Recognition of ribosomal RNA small subunit methyltransferase E by a minibinder

The site on ribosomal RNA small subunit methyltransferase E poses a problem of mixed chemistry. Nonpolar side chains on its strands lie among loops rich in proline, alanine and glycine, with charged groups scattered around them. A partner, here a minibinder of 94 residues, must cover nonpolar surface while compensating any polar groups it takes away from water. Nothing was tested in an assay: all structures and effects on binding are a model's predictions.

Target sequence: MPAFFVSSEQAVGTTIVIRGDLLRHLRTSLRVRPGEELRLTEDHVRRHRARVTSVTAEQLTASVLDTAQRPAGTAPAVILGQALLKHDQMDWVIQKATELGVAFVIPLITSRGVVRPDAARIKAQRERWNKIAFEAAQQAERWDIPEVMEPQAWPDWVGALPSAATRLLLHERRRSVPLSDIPLSEAVGEPFVLAIGPEGGWTEDETYAADQAGFRSVSLGERILRAETAALAGLTLLQGRLGQLR

Starting binder sequence: MTEEEKEEEEKGLSTLRKTIKFAEDYISNLMKNHAKKKGIKLKFNGKIIVEGNTVTLNYTPESEDPDDEQIDKIIDMYKKFHKYLKHQLKRIYR

Co-folded model of the target and the binder:
């Protein structure tokens, strides 16, 4: 069972009141009954073990049994720059990146990408992706939810990245250092940016812009990986090296 | 609180501040680059201030062309980032 997000506005003494979409999910899909226990993450800072006391069509109430404070997090943030993939593949990457602890996801419009976001539908696409991240964060028992930010064209994104970050471009066989071998920055705490290309890879113009912006090209071994596999493997290896998979 | 626990908390706060600065600078740069591309001047009139468990977000980018719809969209993006920032700061101070 996931750890569900709640707000402090839902806390009344030692009772947490649940309404809306979460209530519907708990009643209809999970069929939670009085006496069952829930794990509730309040305002991203406290986690309660709570016993359900009542379930009605209008609300669920639960009594807090104990509370843990969120531990300090010392690992640098990982930002994923993900070239847009076909719908199911992009959804999958967002779900898995959330499970792997990413701080932000920035969808990228790239030269060889087959997906071009429709301006009229961009808001709905972001809402869909953020809902996937929200649900995956609860399932993975994260304390926070990564934001899927506004899609950016590659040149605009590269030109906007702050200098205080380690910048990694996943690029097969072009002067690449294995991601397992990159030196970690002695400036502890600065974010890492990992850019993952579309199925068709990067153009020469795109890699040149990355080089000029201080990206280091990294690789994931000798085999050709599908784009969504590369995203998962790259994030896993990077987070492992940052101590986040211990 | 042990010395080790105090050191970890301080490192965590420093790391969070670097993440916040990255995100603020990123959004600011998106605005500046768009305005430069269109020949529009921007005026920044604030910064993020963190004092204990209080956050003051005094950051209002302004365009000298008030009818630029792209600048308005970027300003809206910055307002949404303020909401994200508030949630992240609760990690340490609540």
């Amino acid at each position: 069972m996931p750890a569900f997000f709640v707000s402090s506005e839902q806390a009344v003494g030692t009772t947490i009141v649940i309404r809306g979409d979460l209530l519907r999910h708990l009643r209809t899909s999970l069929r939670v009954r009085p006496g069952e226990e829930l794990r509730l993450t309040e305002d991203h800072v406290r986690r309660h073990r709570a016993r359900v006391t009542s379930v009605t069509a209008e609300q669920l109430t639960a009594s807090v049994l104990d509370t843990a404070q969120r531990p300090a997090g010392t690992a640098p943030a990982v930002i994923l720059g993900q070239a847009l993939l076909k719908h199911d593949q992009m959804d999958w990457v967002i779900q898995k990146a959330t499970e792997l602890g990413v701080a932000f996801v920035i969808p990228l419009i790239t030269s060889r990408g087959v997906v071009r976001p429709d301006a009229a539908r961009i808001k709905a696409q972001r809402e869909r992706w953020n809902k996937i991240a929200f649900e995956a964060a609860q399932q993975a028992e994260r304390w926070d939810i990564p934001e899927v930010m506004e899609p950016q064209a590659w040149p605009d994104w590269v030109g906007a990245l702050p200098s205080a970050a380690t910048r990694l471009l996943l690029h097969e066989r072009r002067r690449s250092v294995p991601l397992s071998d990159i030196p970690l920055s002695e400036a502890v705490g600065e974010p890492f940016v990992l850019a993952i290309g579309p199925e068709g890879g990067w153009t020469e113009d795109e890699t040149y812009a990355a080089d000029q912006a201080g990206f280091r090209s990294v690789s994931l071994g000798e085999r050709i990986l599908r784009a969504e596999t590369a995203a998962l493997a790259g994030l896993t290896l990077l987070q492992g090296r940052l101590g986040q998979l211990r | 609180m042990t010395e080790e626990e105090k050191e970890e908390e301080e490192k965590g706060l420093s790391t969070l501040r670097k993440t916040i600065k990255f995100a603020e600078d990123y959004i600011s740069n998106l605005m500046k680059n768009h305005a430069k591309k269109k020949g529009i001047k921007l005026k920044f009139n604030g910064k993020i201030i963190v004092e204990g468990n209080t956050v003051t977000l005094n950051y209002t980018p302004e365009s000298e062309d008030p009818d630029d719809e792209q600048i308005d969209k970027i300003i809206d993006m910055y307002k949404k980032f303020h909401k994200y920032l508030k949630h992240q700061l609760k990690r340490i101070y609540r």

Each design mutates the best binder so far, called the reference, and is compared with it. The starting binder is the first reference.

1. E8D, F22L and D25Q alter the binder's first helix. Glu8 grazes target Ala72 and Thr74, Phe22 nestles among target Ile79, Pro162, Ala165, Pro191 and Val193, and Asp25 rests on that same Pro162. The design is predicted to destabilize the complex and is dropped. The binder shifts, and Leu22 gains target Phe104 but loses Ala165 and Val193. Leucine may fill this hollow less well than an aromatic ring, though the other mutations could contribute.

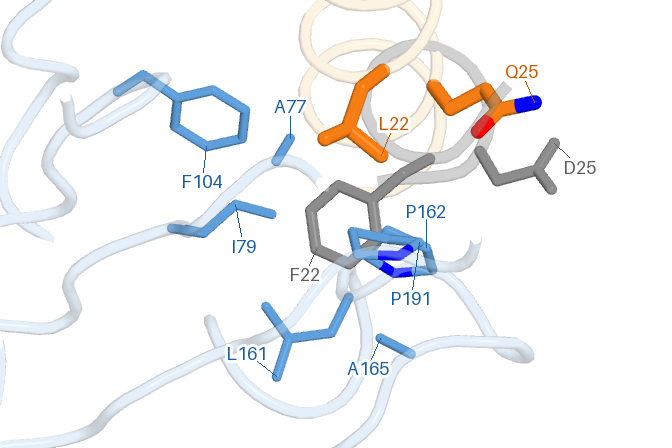
F22L and D25Q near target Ile79, Phe104 and Pro162, with old side chains gray, new ones orange and target residues blue. These views use one predicted model apiece and draw its polar contacts as dashes; some don't hold up in repeat predictions, and the text doesn't count them.

2. K11H and D25I replace first-helix residues that lie against target Thr74 and Pro162, respectively. The predicted effect is strongly negative, and the reference stands. The binder cannot be placed reliably, so contacts offer no explanation.

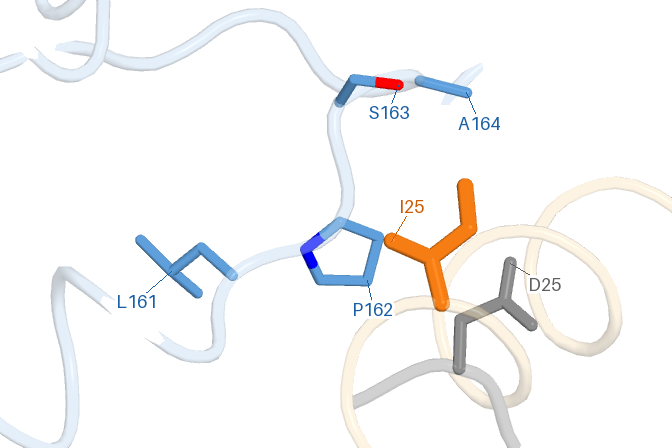
D25I laid onto the reference pose, beside target Leu161, Pro162 and Ala164.

3. F22Y adds a hydroxyl to the ring in the hollow, while Y84E replaces a second-helix tyrosine touching target Phe104. Predicted stability is essentially unchanged, and neither mutation is kept. Tyr22 retains the old contacts and hydrogen bonds to the backbone of target Pro162. Glu84 finds no steady partner, but binder Phe81 now meets target Phe104, perhaps offsetting the loss.

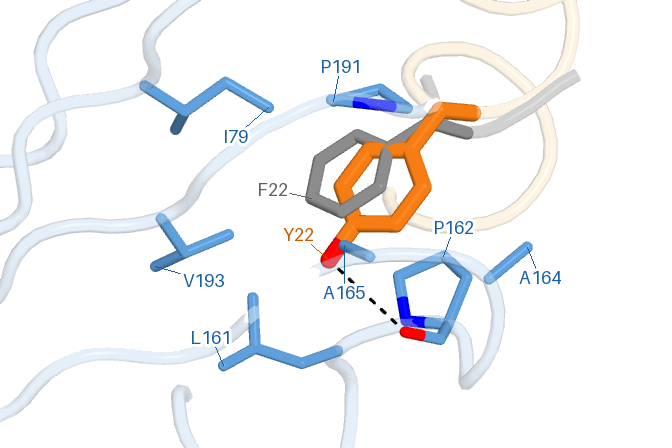
F22Y among target Ile79, Pro162, Ala165 and Pro191.

4. Y26P and N29Q fall in the first helix. Tyr26 spans target Ile106, Met149, Trp157 and Ala160 through Pro162, while Asn29 hydrogen bonds to the backbone of target Ala160. The pair is predicted to destabilize the complex greatly and is discarded. No dependable binding arrangement emerges. Proline removes a broad aromatic surface and lacks the amide hydrogen a helix needs, making it a plausible cause.

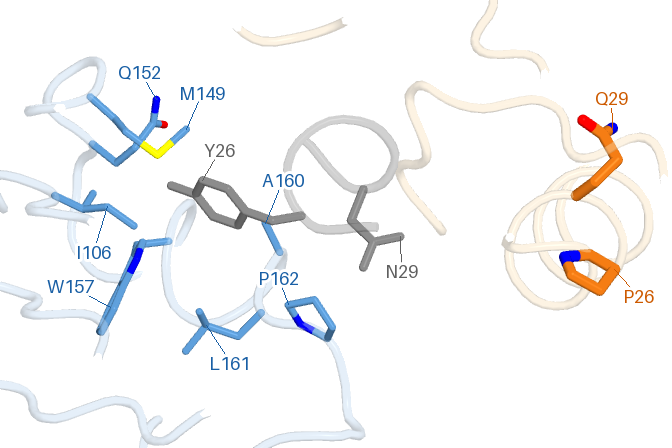
Y26P and N29Q laid onto the reference pose, near target Met149, Trp157 and Ala160.

5. D25W and L30Q change the aspartate beside target Pro162 and a first-helix leucine touching target Gln152 and Ala160. A large negative effect is predicted, so the reference remains. The binder's position becomes uncertain. Crowding by tryptophan and loss of leucine's nonpolar contact are both possible reasons.

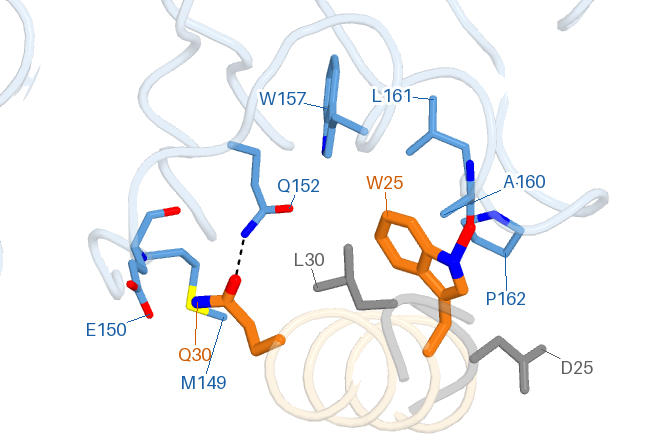
D25W and L30Q with target Gln152, Ala160 and Pro162.

6. K11E reverses a charge next to target Thr74, and H87Q replaces a second-helix histidine lying against target His44. The predicted effect is neutral, and neither is retained. Both contacts persist, and Gln87 adds a hydrogen bond to target His44. Such a bond may merely replace one made with water.

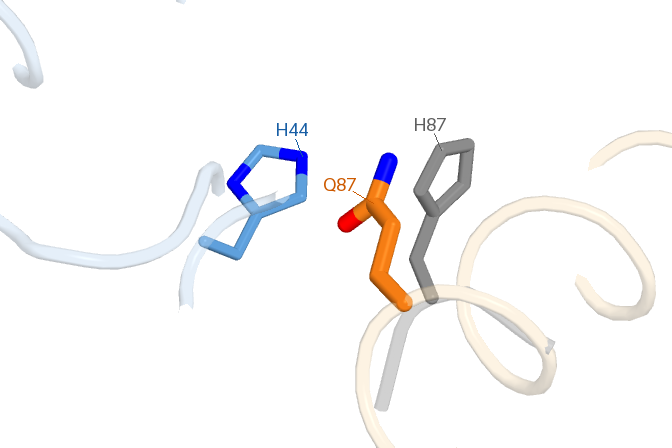
H87Q beside target His44.

7. A23Y, N29Y and R91W introduce aromatic rings. On the first helix, Ala23 touches target Phe104 and Asn29 bonds to target Ala160; on the second, Arg91 lies against the like-charged target Arg70. The design is predicted to destabilize the complex severely and is set aside. The added bulk may not fit, but without a trustworthy structure no single ring can be blamed.

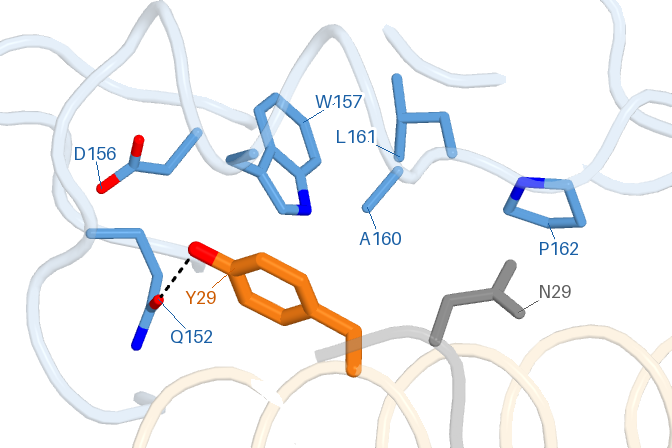
N29Y near target Asp156, Trp157 and Ala160.

8. T15V and N33K replace first-helix residues that hydrogen bond to the target backbone at Thr74 and Gly159, respectively. Predicted binding hardly moves, and the reference is unchanged. Both bonds disappear, although Val15 still touches target Thr74 and Lys33 reaches target Asp156. The bonds appear dispensable, or the new packing compensates.

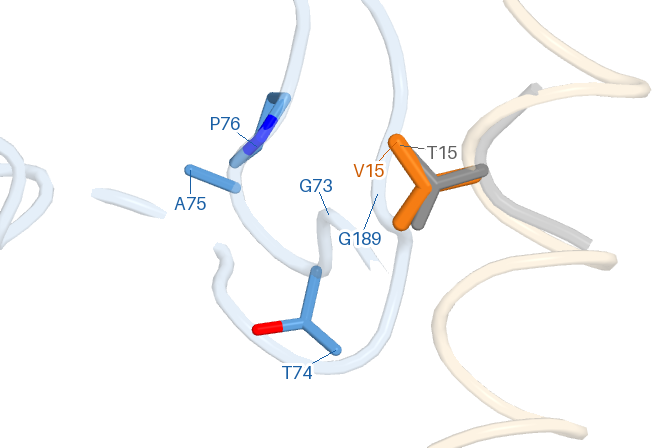
T15V beside target Thr74, Pro76 and Gly189.

9. A23F enlarges the alanine facing target Phe104, and V50L alters a first-strand residue with no lasting target contact. Together they are predicted to stabilize the complex greatly, and this design becomes the reference. Phe23 lies against target Phe104, while Leu50 stays out of the interface. Elsewhere, binder Lys73 meets target Glu150, binder Asp76 forms a salt bridge with target Arg126, and binder Lys11 and Thr15 release target Thr74. Ring-to-ring packing is a likely source of the gain, though Leu50 could act through the fold. Design 7 also placed a ring at position 23, so its hydroxyl or its companion mutations may explain the contrast.

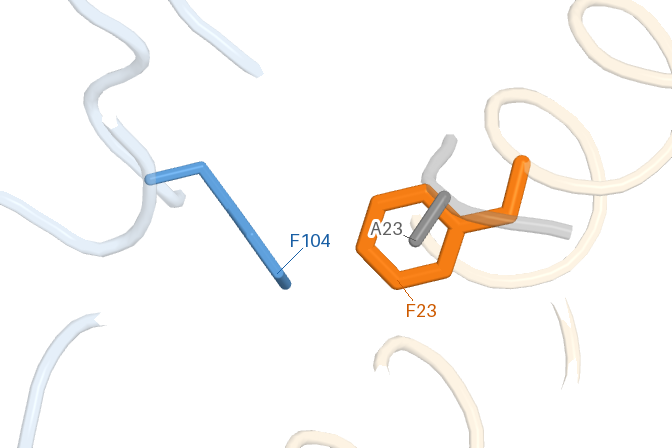
A23F beside target Phe104.

10. P61V changes a second-strand residue outside the interface, while M77E and H87I replace second-helix residues touching target Met149 and His44, respectively. The predicted effect is positive, and all three pass into the new reference. Glu77 keeps target Met149 and hydrogen bonds to the backbone of target Glu150, Ile87 stays on target His44, and Val61 has no steady partner. Binder Tyr26 also gains a hydrogen bond to target Trp157. The new bonds may help, but no mutation can be credited separately.

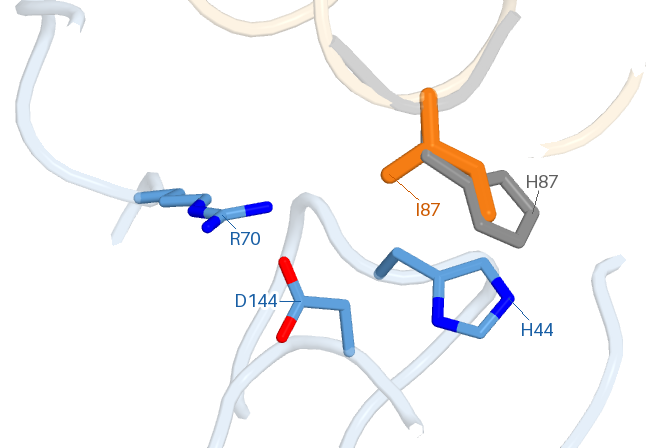
H87I with target His44, Arg70 and Asp144.

11. E62D, I87E and Y93L alter the isoleucine on target His44 and two residues without persistent target contacts, in the second strand and a loop. The complex is predicted to be about as stable as before, so the reference holds. Glu87 touches and hydrogen bonds to target His44, which seems to accept polar and nonpolar neighbors alike.

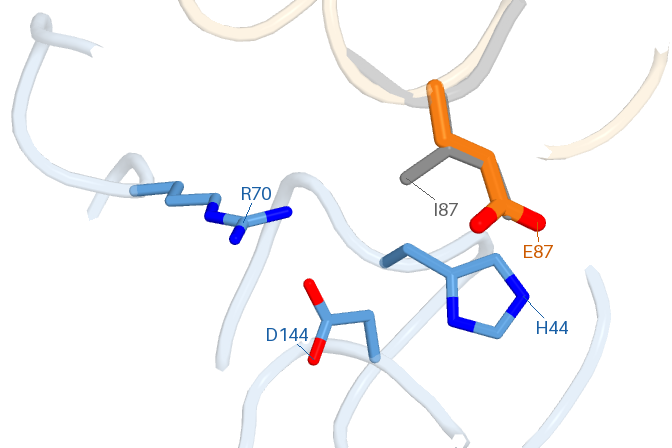
I87E with target His44, Arg70 and Asp144.

12. K18I, K80F and I87T involve both helices. Lys18 follows the target from Val188 to Glu190, bonding to the backbone of Val188. Binder Lys80 touches target Glu147 and Met149 near the like-charged Arg126, and binder Ile87 meets target His44. No appreciable effect is predicted, and none is adopted. Ile18 keeps only target Glu190, while Phe80 and Thr87 preserve the earlier packing. Relief of repulsion at position 80 may balance the losses at 18.

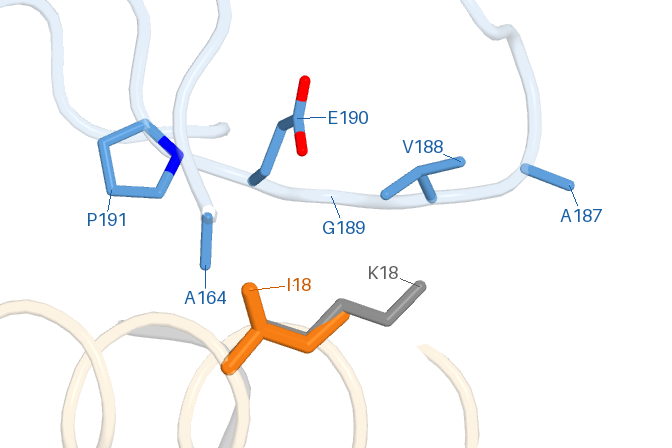
K18I alongside target Val188, Gly189 and Glu190.

13. F22Y and R94K change the ring among target Ile79, Pro162 and Pro191, and the terminal arginine touching target Ala72. The predicted effect is negligible, leaving the reference in place. Tyr22 occupies the hollow without the backbone bond of design 3, Lys94 leaves the target, and binder Tyr26 loses its bond to target Trp157. At position 22, the ring apparently matters more than the hydroxyl.

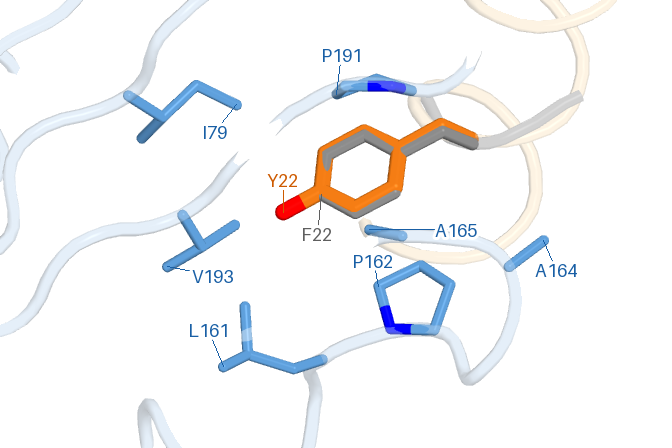
F22Y surrounded by target Ile79, Pro162, Ala165 and Pro191.

14. N29E and Q88K put charges in place of amides: Asn29 hydrogen bonds to the backbone of target Ala160, and second-helix Gln88 to target Asp144. This design is predicted to destabilize the complex and is not kept. Both bonds vanish, with Glu29 still touching target Ala160 and Lys88 disengaged. A carboxylate cannot donate a hydrogen bond to a backbone carbonyl, which may explain part of the loss.

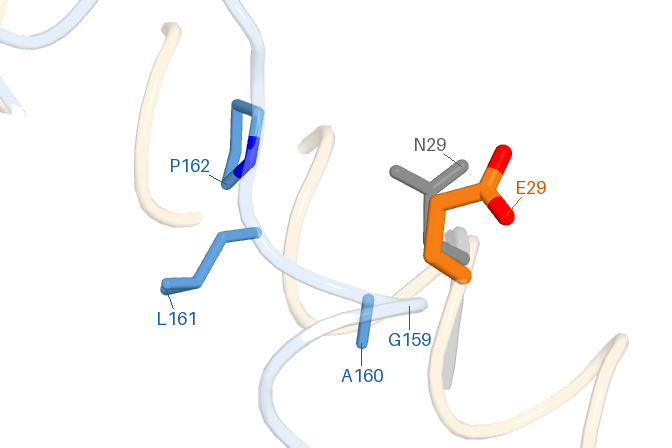
N29E near target Gly159, Ala160 and Leu161.

15. K18E, Y26R and Y84Q replace the lysine bonded to target Val188, the tyrosine covering target Trp157 and Ala160 through Pro162, and the tyrosine on target Ala77, Ala103 and Phe104. The predicted effect is sharply negative, and the reference stays. No reliable placement is found. Since Tyr84 was lost without net cost in design 3, losing Tyr26 is the likelier cause, perhaps alongside repulsion between binder Glu18 and target Glu190.

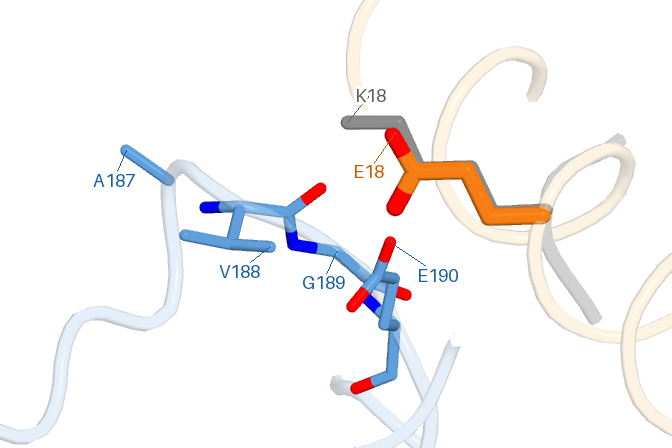
K18E laid onto the reference pose, beside target Val188, Gly189 and Glu190.

16. F22L, N29Q and E77P alter the ring in the hollow and the residues bonded to the target backbone at Ala160 and Glu150. The combination is predicted to destabilize the complex markedly and is rejected. Leu22 touches only target Ala164, Gln29 loses the backbone bond, and Pro77 just brushes target Met149. A poorly filled hollow, lost bonds and a proline-strained second helix probably act together.

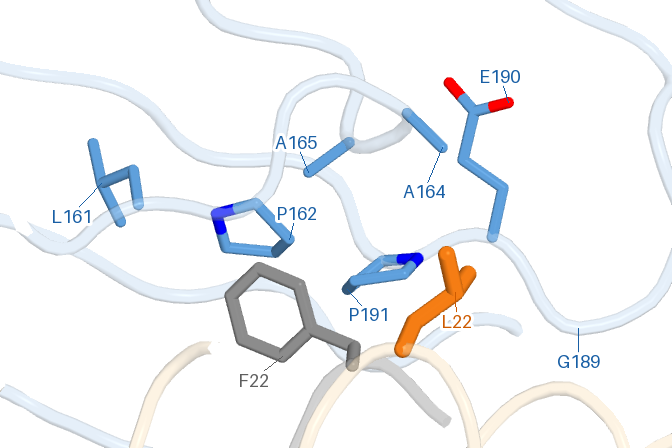
F22L near target Pro162, Ala164 and Pro191.

The best overall is design 10, which carries A23F, V50L, P61V, M77E and H87I. It is predicted to form a far more stable complex than the starting binder, and its interface is modelled with confidence.

Final binder sequence: MTEEEKEEEEKGLSTLRKTIKFFEDYISNLMKNHAKKKGIKLKFNGKIILEGNTVTLNYTVESEDPDDEQIDKIIDEYKKFHKYLKIQLKRIYR

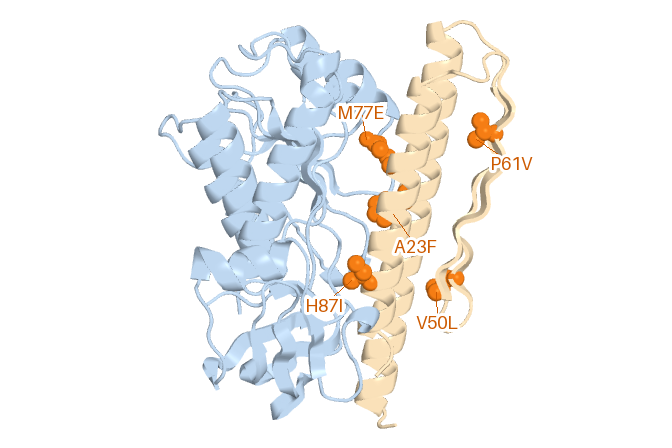
The whole final complex, with the target pale blue, the binder pale orange and side chains that differ from the start as orange spheres.

The predictions favor an aromatic face on the binder's first helix: phenylalanine or tyrosine at 22 among target Ile79, Pro162 and Pro191, phenylalanine at 23 against target Phe104, and tyrosine at 26 beside target Trp157. Around it they favor hydrogen-bonding side chains, with binder Asn29, Glu77 and Gln88 engaging target Ala160, Glu150 and Asp144, respectively. Binder position 87 accepts varied chemistry, and extra hydrogen bonds there bring no evident gain. The predictions disfavor leucine at 22, proline within the contact helices, and designs that replace Asp25, Tyr26 or Asn29. Because mutations always came in combination, each of these preferences remains an inference.